Fitting a nanobody to a helical surface of an IclR-type domain

The site on this bacterial HTH IclR-type domain-containing protein posed a problem of mixed chemistry. Its helices presented aromatic and aliphatic side chains alongside an aspartate and an arginine, with a loop rich in leucine and proline nearby. A binder had to cover greasy surface while accommodating charged groups and exposed backbone, which are costly to take out of water without a partner. The binder here was a nanobody (VHH) of 120 residues.

The target sequence was: MSQNSDAELTPSSPRFTPVQGQYLAFIYAYTQVLGRPPAEADLQRYFHVTPPSVHQMVLTLERLGLLSRQPGVARSIRLLAPPEALPLLRSPDHQPVKSSVQRY

The starting nanobody was: QVQLQESGGGLVQAGGSLRLSCAASGSKKSIDDGGWYRQAPGKEREFVAGIFIGDFTFYADSVKGRFTISRDNDTVYLQMNSLKPEDTAVYYCAANDDRGPRPPFRNLYWGQGTQVTVSS

Modelled complex:
């Protein structure tokens, strides 16, 4: 019962927020196409967000058990969420992150 | 089913240019996500350049400023300028098959490769 921090994968039961899902989907797609994990700078450029915002998101995803990384080591992200659970990646212009980034 | 065919490889002197093409055929005529990789003899295959949906591009540090990836509907290009002997390799195209309504990017298809040789 205590581990019901319960990641939600659909609107009725999402394991992660829509914004978080897009980060995971990008990490997956980037790794599949390029054969190595993205650096945080790649996330900054794709999602049009600041370095501190990307870093906080990466830390949040790590805390939630959705990825692992080695602190201070570039491109060390390893996705822990199953690929089947990930949303379809949206293009940079259609990201839900745009509304989230505008909130403080 | 997507089939990828690379072309444009060959022999060129250092400082020269080549343009590689990767054409998709079969049941899918467009490429949503694609990339170029290369493998020199005795080395691991390495990433060179990639292009995602929305024409978002990525480059390995070793080729930034010299190589440009681009695409139209069914073809991905790699313009390679200021070529160096260390760019000598077999270049492979890879692309996603975005055929299903809800695919994670699961099916990466590969071409058979095209040889690029840069003489010093």
């Amino acid at each position: 019962m205590s581990q019901n921090s319960d990641a939600e994968l659909t609107p009725s039961s999402p394991r992660f927020t829509p914004v978080q899902g897009q980060y995971l989907a990008f990490i997956y797609a980037y790794t599949q196409v390029l054969g190595r994990p993205p650096a945080e700078a790649d996330l900054q450029r794709y999602f049009h967000v600041t370095p501190p915002s990307v870093h906080q998101m990466v830390l949040t995803l790590e805390r939630l058990g959705l990825l692992s990384r080695q602190p201070g080591v570039a491109r060390s992200i390893r996705l822990l969420a199953p690929p089947e659970a990930l949303p379809l990646l949206r293009s940079p212009d259609h990201q839900p992150v745009k509304s989230s980034v505008q909130r403080y | 089913q997507v089939q990828l065919q690379e072309s444009g490889g060959g022999l060129v002197q250092a400082g020269g240019s080549l343009r590689l093409s990767c054409a998709a055929s079969g049941s899918k005529k467009s490429i949503d996500d694609g990339g170029w990789y290369r493998q020199a003899p005795g080395k691991e295959r390495e990433f060179v350049a990639g292009i995602f949906i929305g024409d978002f591009t990525f480059y390995a540090d070793s080729v930034k400023g010299r190589f440009t990836i681009s695409r139209d509907n069914d073809t991905v290009y790699l313009q390679m300028n200021s070529l160096k002997p260390e760019d000598t390799a077999v270049y492979y195209c890879a692309a996603n098959d975005d055929r299903g309504p809800r695919p994670p990017f699961r099916n990466l298809y590969w071409g058979q490769g095209t040889q690029v040789t840069v003489s010093s």

All the structures were computed, and every effect on binding was a call drawn from how a predicted interface was rated, with nothing measured. Residues are numbered sequentially along each chain, without an antibody numbering scheme.

In the starting model, the binder's CDR2 supplied much of the contact. Its Phe52 lay against target Phe26, Ala29, Tyr30, Val33 and Leu34, with binder Phe56 and Phe58 extending the coverage toward target Asp42, Arg45 and Tyr46. From the framework, Tyr37 and Phe47 met target Leu34, and Tyr37 also packed on Val33 and hydrogen-bonded to the target backbone from Val33 to Gly35. Each mutant was made from the current lead, the best design up to that point, and compared with it.

Introduced into CDR3 of the starting binder, F105Y was predicted to be neutral for binding. Phe105 had packed against target Tyr28 and Ala29 and made a backbone hydrogen bond to Tyr28. Tyrosine keeps the ring and adds a hydroxyl, but the mutant could not be placed with confidence, so what that hydroxyl did remained unknown. The lead kept its phenylalanine.

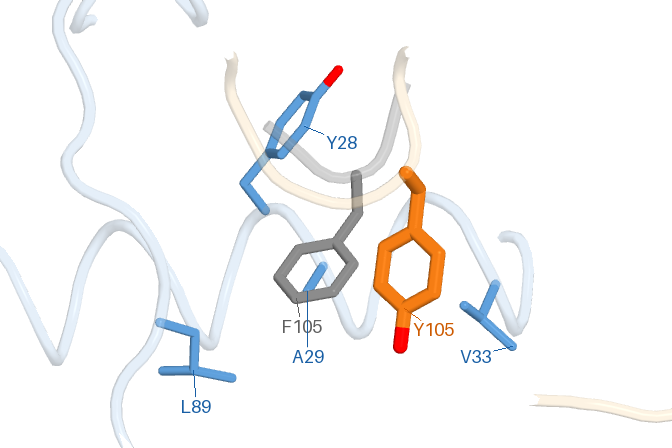
F105Y near target Tyr28, Ala29, Val33 and Leu89, with the old side chain in gray, the new one in orange and target residues in blue. These views use one predicted model apiece and draw its polar contacts as dashes; the text counts only contacts that most of the models share.

For G34L, in CDR1, the computed affinity declined from that of the current lead. Binder Gly34 had only grazed target Val33, and the leucine mutant gave no reliable pose. A large branched side chain may have crowded its neighbors or disturbed a backbone shape that glycine allowed. The substitution was dropped.

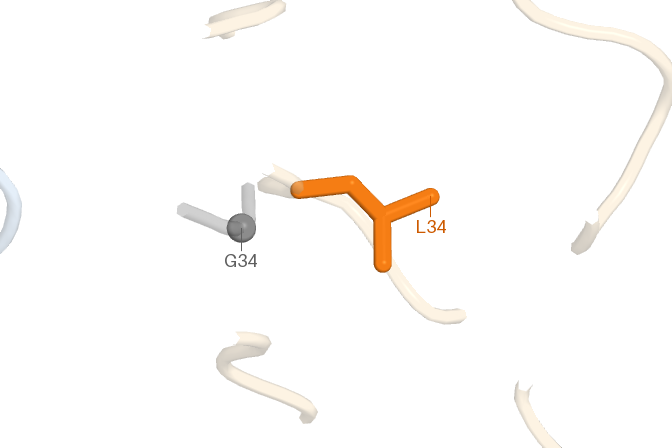
G34L, with no target residue close enough to be drawn.

Binding-wise, the T57P mutant was predicted to be about unchanged. Thr57, in CDR2, had made a backbone hydrogen bond to target Arg45, whereas proline made only glancing contact there. Binder Tyr37 also lost its packing on target Val33 and its bond to Gly35, and binder Phe58 came away from target Asp42. The contacts did not explain why these losses cost so little, and Thr57 stayed.

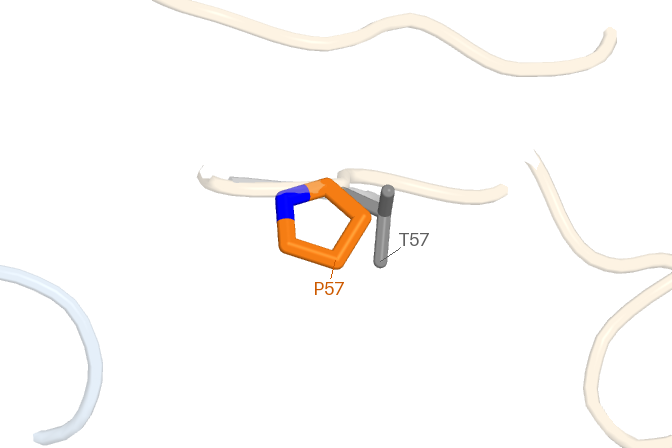
T57P, with no target residue near enough to appear.

T57D also came out as a neutral change in the calculation. An aspartate beside target Arg45 might in principle have added a salt bridge where threonine had bonded through its backbone. The modelled pose was too uncertain to show one, and the charge was not adopted.

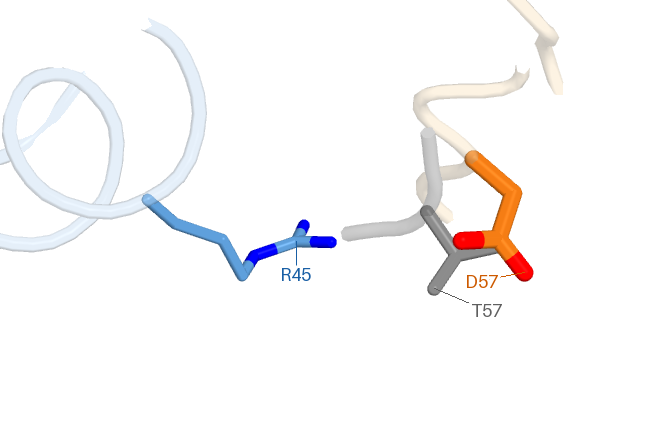
T57D shown with target Arg45.

Compared with the current lead, the binder carrying F105L showed essentially no change in predicted affinity. Leucine removed the ring that had rested on target Tyr28 and Ala29 while keeping the position hydrophobic, though its own contacts could not be established. Together with the tyrosine result, this suggested that position 105 had no strict need for phenylalanine. There was no gain to carry forward.

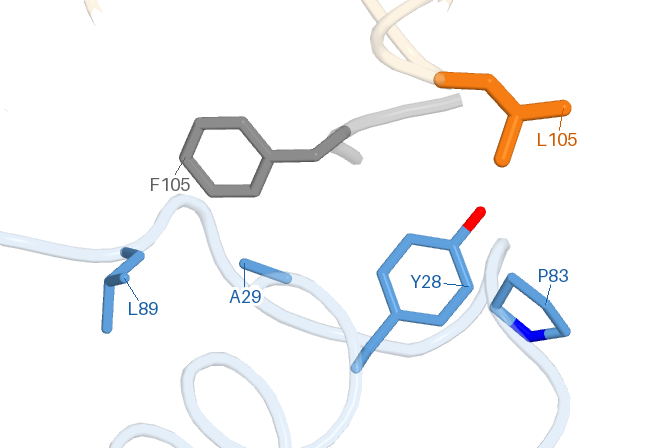
F105L, laid onto the earlier design's pose, with target Tyr28, Ala29, Pro83 and Leu89.

Given F58Y, the binder was expected to bind the target less well. Phe58, in CDR2, had sat among target Phe26, Tyr30, Leu34 and Asp42, and no trustworthy pose emerged for tyrosine. One reading was that lengthening an already enclosed ring left its hydroxyl without room or a suitable partner. The lead retained Phe58.

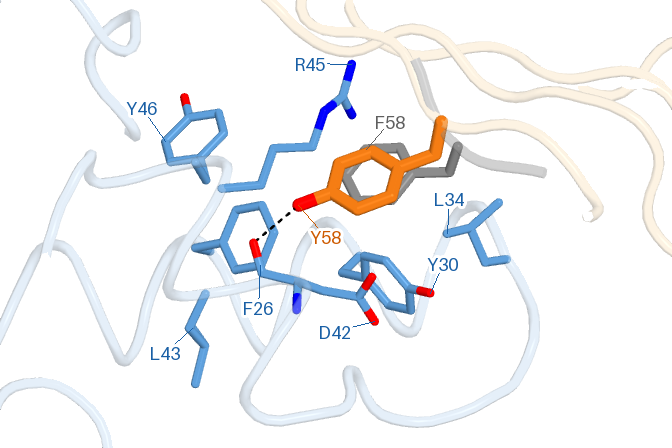
F58Y among target Phe26, Tyr30, Leu34, Asp42, Leu43, Arg45 and Tyr46.

G34A made no appreciable difference to predicted binding. Glycine had brushed target Val33 and alanine made no steady contact, but the pose shifted. Binder Phe47 gained target Val33, Phe52 gained Leu89 and Pro104 gained Ala29, while binder Tyr37 lost its packing on Val33 and Leu34 and its bond to the Leu34 backbone. These changes may have roughly cancelled. Position 34 seemed to tolerate a methyl group better than a leucine side chain, and glycine was kept.

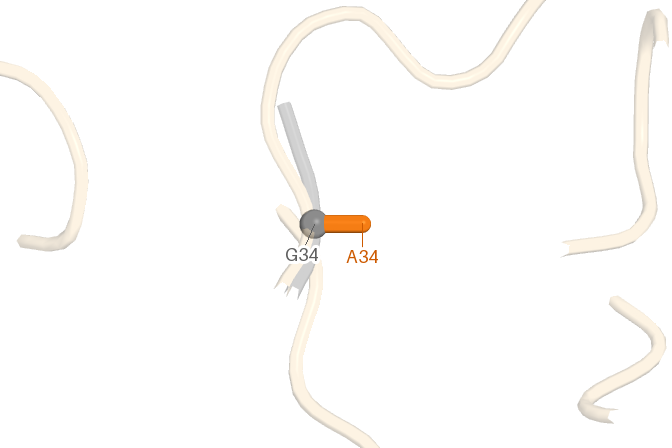
G34A, with the old binder laid onto the new pose and no target residue close enough to be drawn.

With L108I, in CDR3, the computed affinity did not depart from that of the current lead. Leu108 had packed on target Val33, and isoleucine, which branches closer to the backbone, did not hold that contact. The packing was apparently a minor contribution in this design, and the leucine remained.

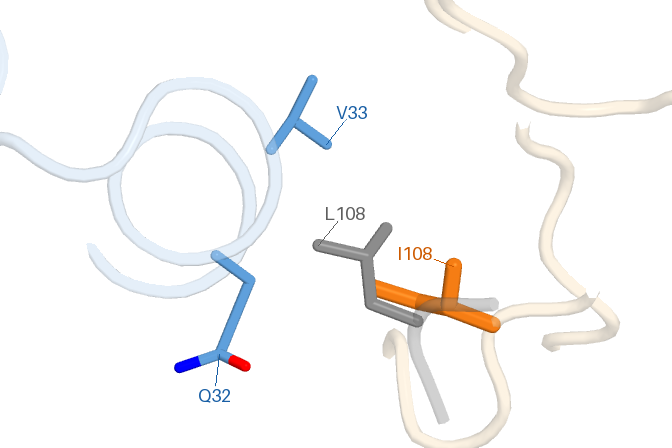
L108I beside target Gln32 and Val33.

The T57W mutant was impaired in its predicted binding. The threonine's link to target Arg45 had run through the backbone, and with tryptophan the complex had no well-defined arrangement. Since proline and aspartate had been tolerated, the bulk of the indole was a plausible cause. Tryptophan was set aside.

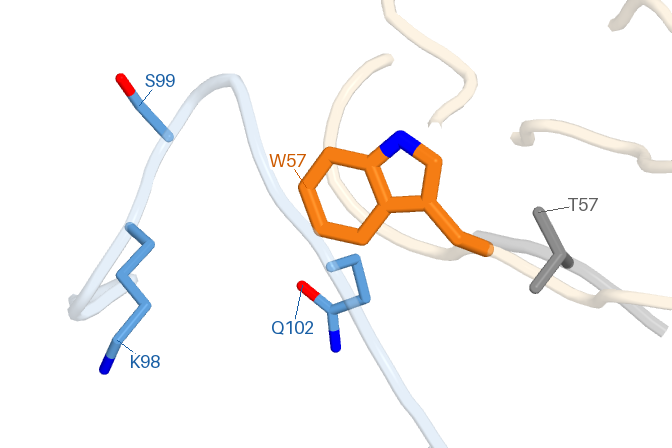
T57W with target Lys98, Ser99 and Gln102.

F56T, in CDR2, was a setback in the calculation. Phe56 had packed on target Arg45 and Tyr46, where a ring can lie against both the arginine's long side chain and the tyrosine's aromatic surface. Threonine is shorter and more polar and probably could not supply that cover, although the mutant's pose was too doubtful to confirm it. Phe56 was retained.

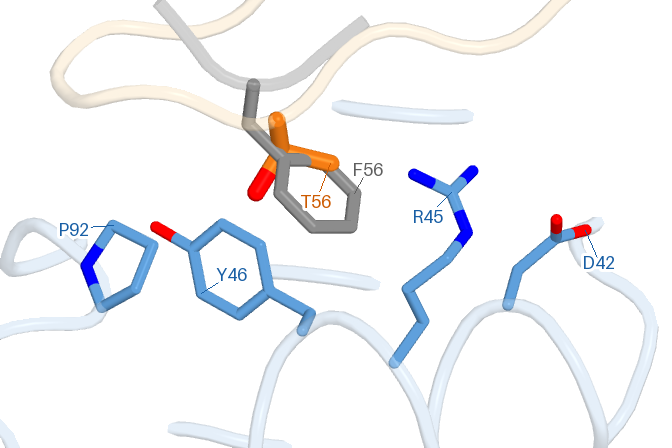
F56T, laid onto the earlier design's pose, with target Asp42, Arg45, Tyr46 and Pro92.

Relative to the current lead, G35H brought a loss of predicted affinity. Binder Gly35, in CDR1, had lain just within reach of target Val33, and the histidine mutant did not settle into a credible pose. A polar ring may have been hard to accommodate beside that hydrophobic surface, and it was not kept.

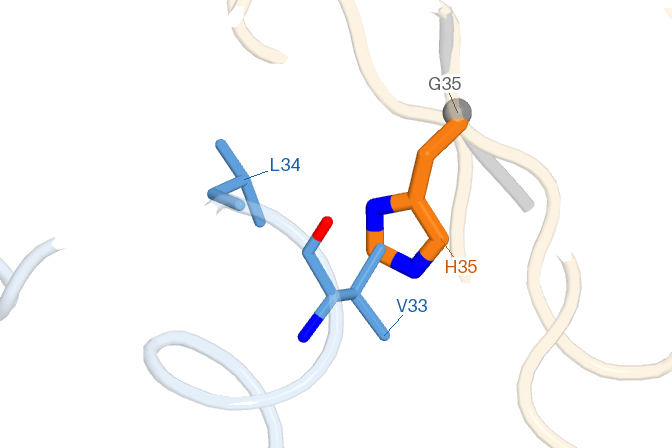
G35H, laid onto the earlier design's pose, next to target Val33 and Leu34.

With F52I, the binder was expected to bind the target better. Phe52 had spread across target Phe26, Ala29, Tyr30, Val33 and Leu34, whereas isoleucine packed only on Ala29. Its neighbors in CDR2 gained, however: binder Ile53 formed a backbone hydrogen bond to target Tyr46, Phe56 reached Phe26, and Phe58 reached Val33. Binder Tyr37 gave up its packing on target Val33 and Leu34 and its bond to Gly35. The smaller, still hydrophobic side chain probably let the loop seat better as a whole, a reminder that a residue with many contacts can still be an imperfect fit. This mutant became the current lead.

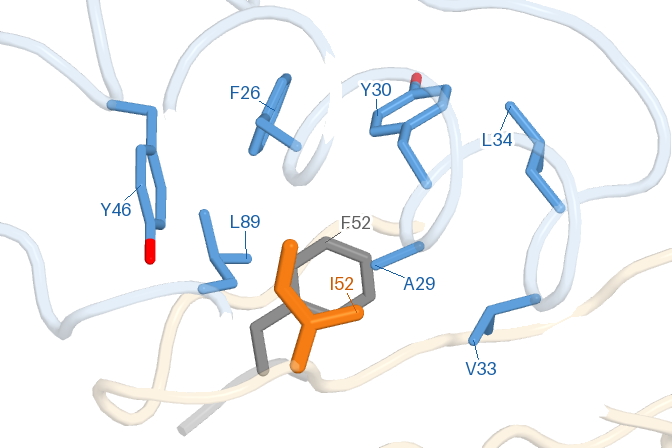
F52I with target Phe26, Ala29, Tyr30, Val33, Leu34, Tyr46 and Leu89.

Introduced into this new lead, R106L was a setback for predicted binding. Arg106, in CDR3, had only skimmed target Tyr28, Gln32 and Leu88, while leucine packed on Tyr28 and Gln32 and made a backbone hydrogen bond to Gln32. Those closer contacts did not account for the decline. Arginine's charge or reach may have mattered more than its light contacts implied, and it stayed.

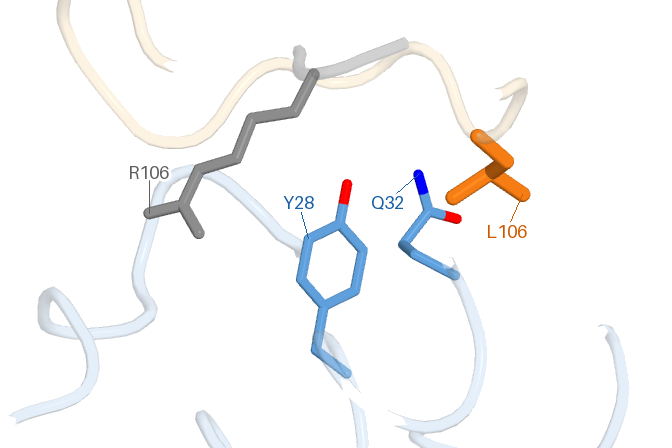
R106L, with the old binder laid onto the new pose, beside target Tyr28 and Gln32.

For G35N, the computed affinity fell far below that of the current lead. The glycine had still made only marginal contact with target Val33, and asparagine left the binding mode unresolved. With histidine also unfavorable, binder position 35 seemed to need either glycine's lack of bulk or its backbone freedom, though both replacements were polar and that too could have contributed. Gly35 was kept.

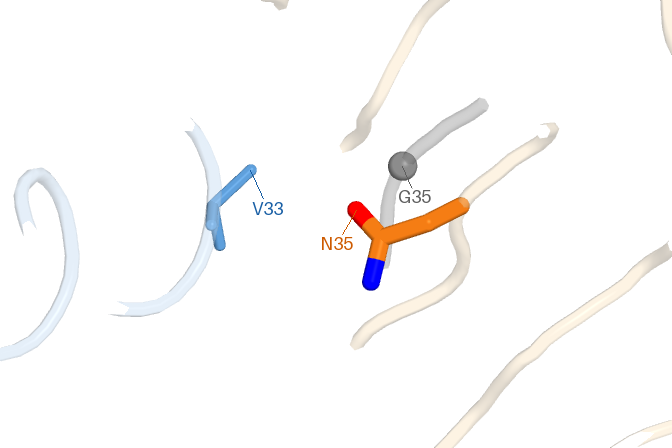
G35N next to target Val33.

Predicted binding was severely impaired in the R106Q mutant. Glutamine replaced the arginine lying loosely by target Tyr28, Gln32 and Leu88, and no dependable pose was obtained. Neither a hydrophobic nor a neutral polar side chain had stood in for arginine, which again pointed to its length or positive charge, although no salt bridge was seen to support the latter. The lead kept Arg106.

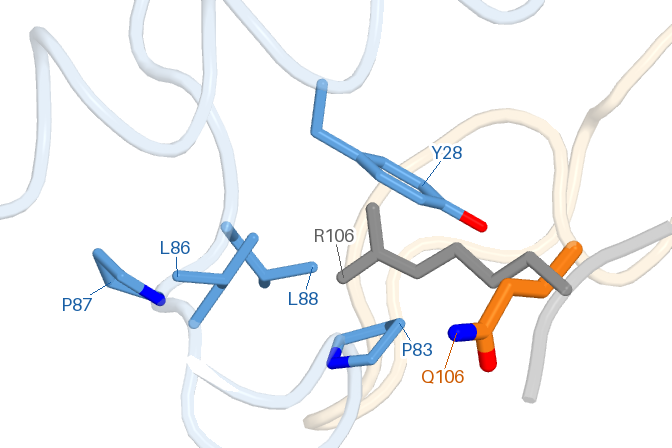
R106Q with target Tyr28, Pro83, Leu86, Pro87 and Leu88.

T57S amounted to a predicted setback. In this lead Thr57 made only faint contact with target Arg45, and serine did the same, so the contacts offered no explanation. Losing the methyl group may have loosened CDR2, but that was a tentative idea, and the earlier substitutions here had been tried in a different lead. Threonine remained.

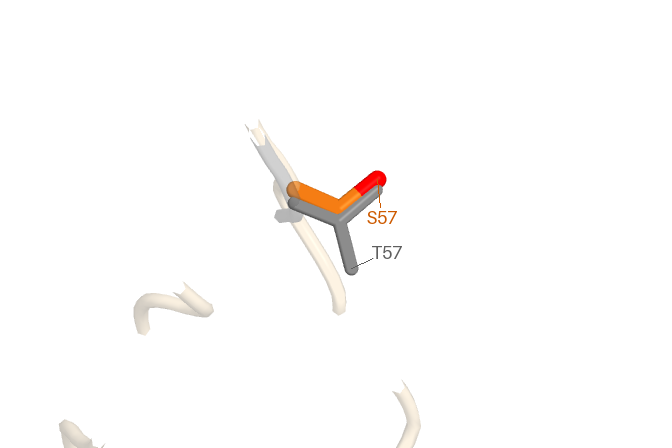
T57S, with no target residue close enough to be shown.

Against the current lead, the binder carrying N96L showed a large gain in predicted affinity. Asn96, in CDR3, had made no steady contact with the target, whereas leucine packed on target Ala29 and Gln32. Alanine's small side chain leaves room on a helix face, and glutamine offers a nonpolar stem, so leucine probably filled a space that the polar amide had left unused. No other contact changes were noted. The mutant, now carrying F52I and N96L, became the current lead.

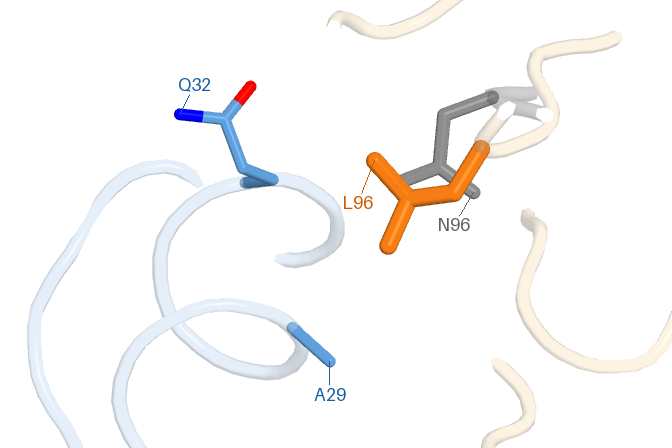
N96L with target Ala29 and Gln32.

Given F56L, the binder was expected to bind much as before. Phe56 had packed on target Phe26, Arg45 and Tyr46, and leucine held Arg45 and Tyr46 but lost Phe26. Binder Ile52 traded target Tyr30 for Val33, and binder Thr57 regained its backbone hydrogen bond to Arg45. Set beside the earlier threonine mutant, this suggested that position 56 needed hydrophobic bulk more than aromaticity. Phe56 stayed in the lead.

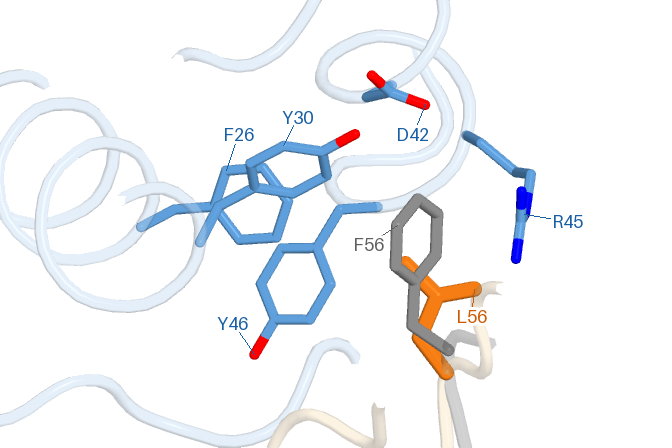
F56L among target Phe26, Tyr30, Asp42, Arg45 and Tyr46.

F58E was an improvement for predicted binding. In the current lead Phe58 had packed on target Tyr30 and Leu34. Glutamate gave up Tyr30, kept Leu34 and formed a salt bridge with target Arg45, although it also came close to the like charge of Asp42. Binder Thr57 gained its backbone bond to Arg45, while binder Tyr37 lost its bond to the Leu34 backbone and Ile52 lost Ala29. The pairing with Arg45 apparently outweighed the repulsion and the lost contacts. Unlike the rigid, neutral tyrosine tried earlier, glutamate offered a flexible stem for the greasy surface and a charged tip for the arginine. It was carried forward.

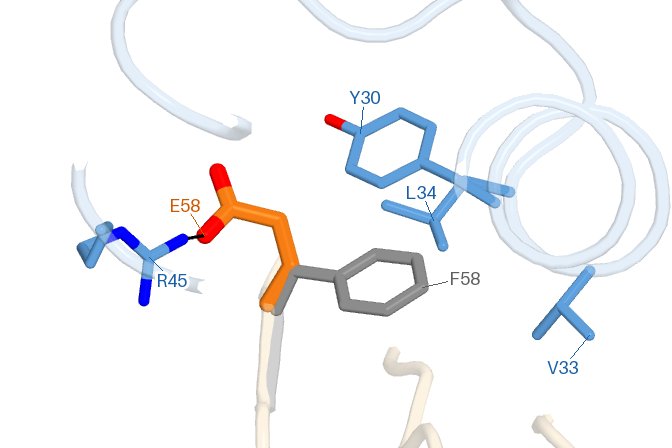
F58E with target Tyr30, Val33, Leu34 and Arg45.

The best design overall combined F52I, N96L and F58E. It was predicted to bind far better than the starting nanobody, and its interface was modelled with confidence.

Its sequence was: QVQLQESGGGLVQAGGSLRLSCAASGSKKSIDDGGWYRQAPGKEREFVAGIIIGDFTEYADSVKGRFTISRDNDTVYLQMNSLKPEDTAVYYCAALDDRGPRPPFRNLYWGQGTQVTVSS

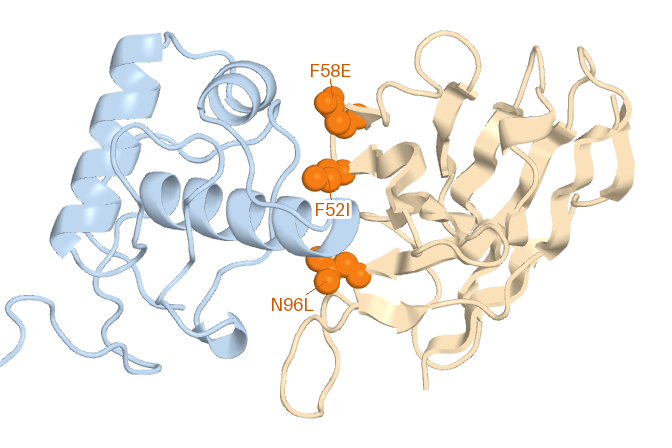
The whole final complex, with the target in pale blue, the binder in pale orange and the side chains that differ from the start as orange spheres.

Taken together, the predictions favored well-fitted hydrophobic side chains over the target's helical surface. In the final model, binder Leu96 covered target Tyr28, Ala29 and Gln32, and Ile52, preferred to the larger phenylalanine, rested on Phe26 and Tyr30. Binder position 56 called for a sizeable hydrophobe, phenylalanine or leucine, against target Arg45 and Tyr46. Binder Tyr37, Phe47 and Leu108 covered the region around target Val33 and Leu34, though the framework pair was never varied.

The favored polar contacts centered on target Arg45, which took a salt bridge from binder Glu58 and a backbone hydrogen bond from Thr57, while the backbone of binder Ile53 bonded to target Tyr46. Arginine was preferred at binder position 106, where it ended up packing on target Tyr28 and Leu88 and hydrogen-bonding to Tyr28 and the Pro87 backbone. Position 105 was more forgiving. The predictions argued against leucine at binder position 34, histidine or asparagine in place of Gly35, threonine at 56, tryptophan or serine at 57, tyrosine at 58, and leucine or glutamine at 106.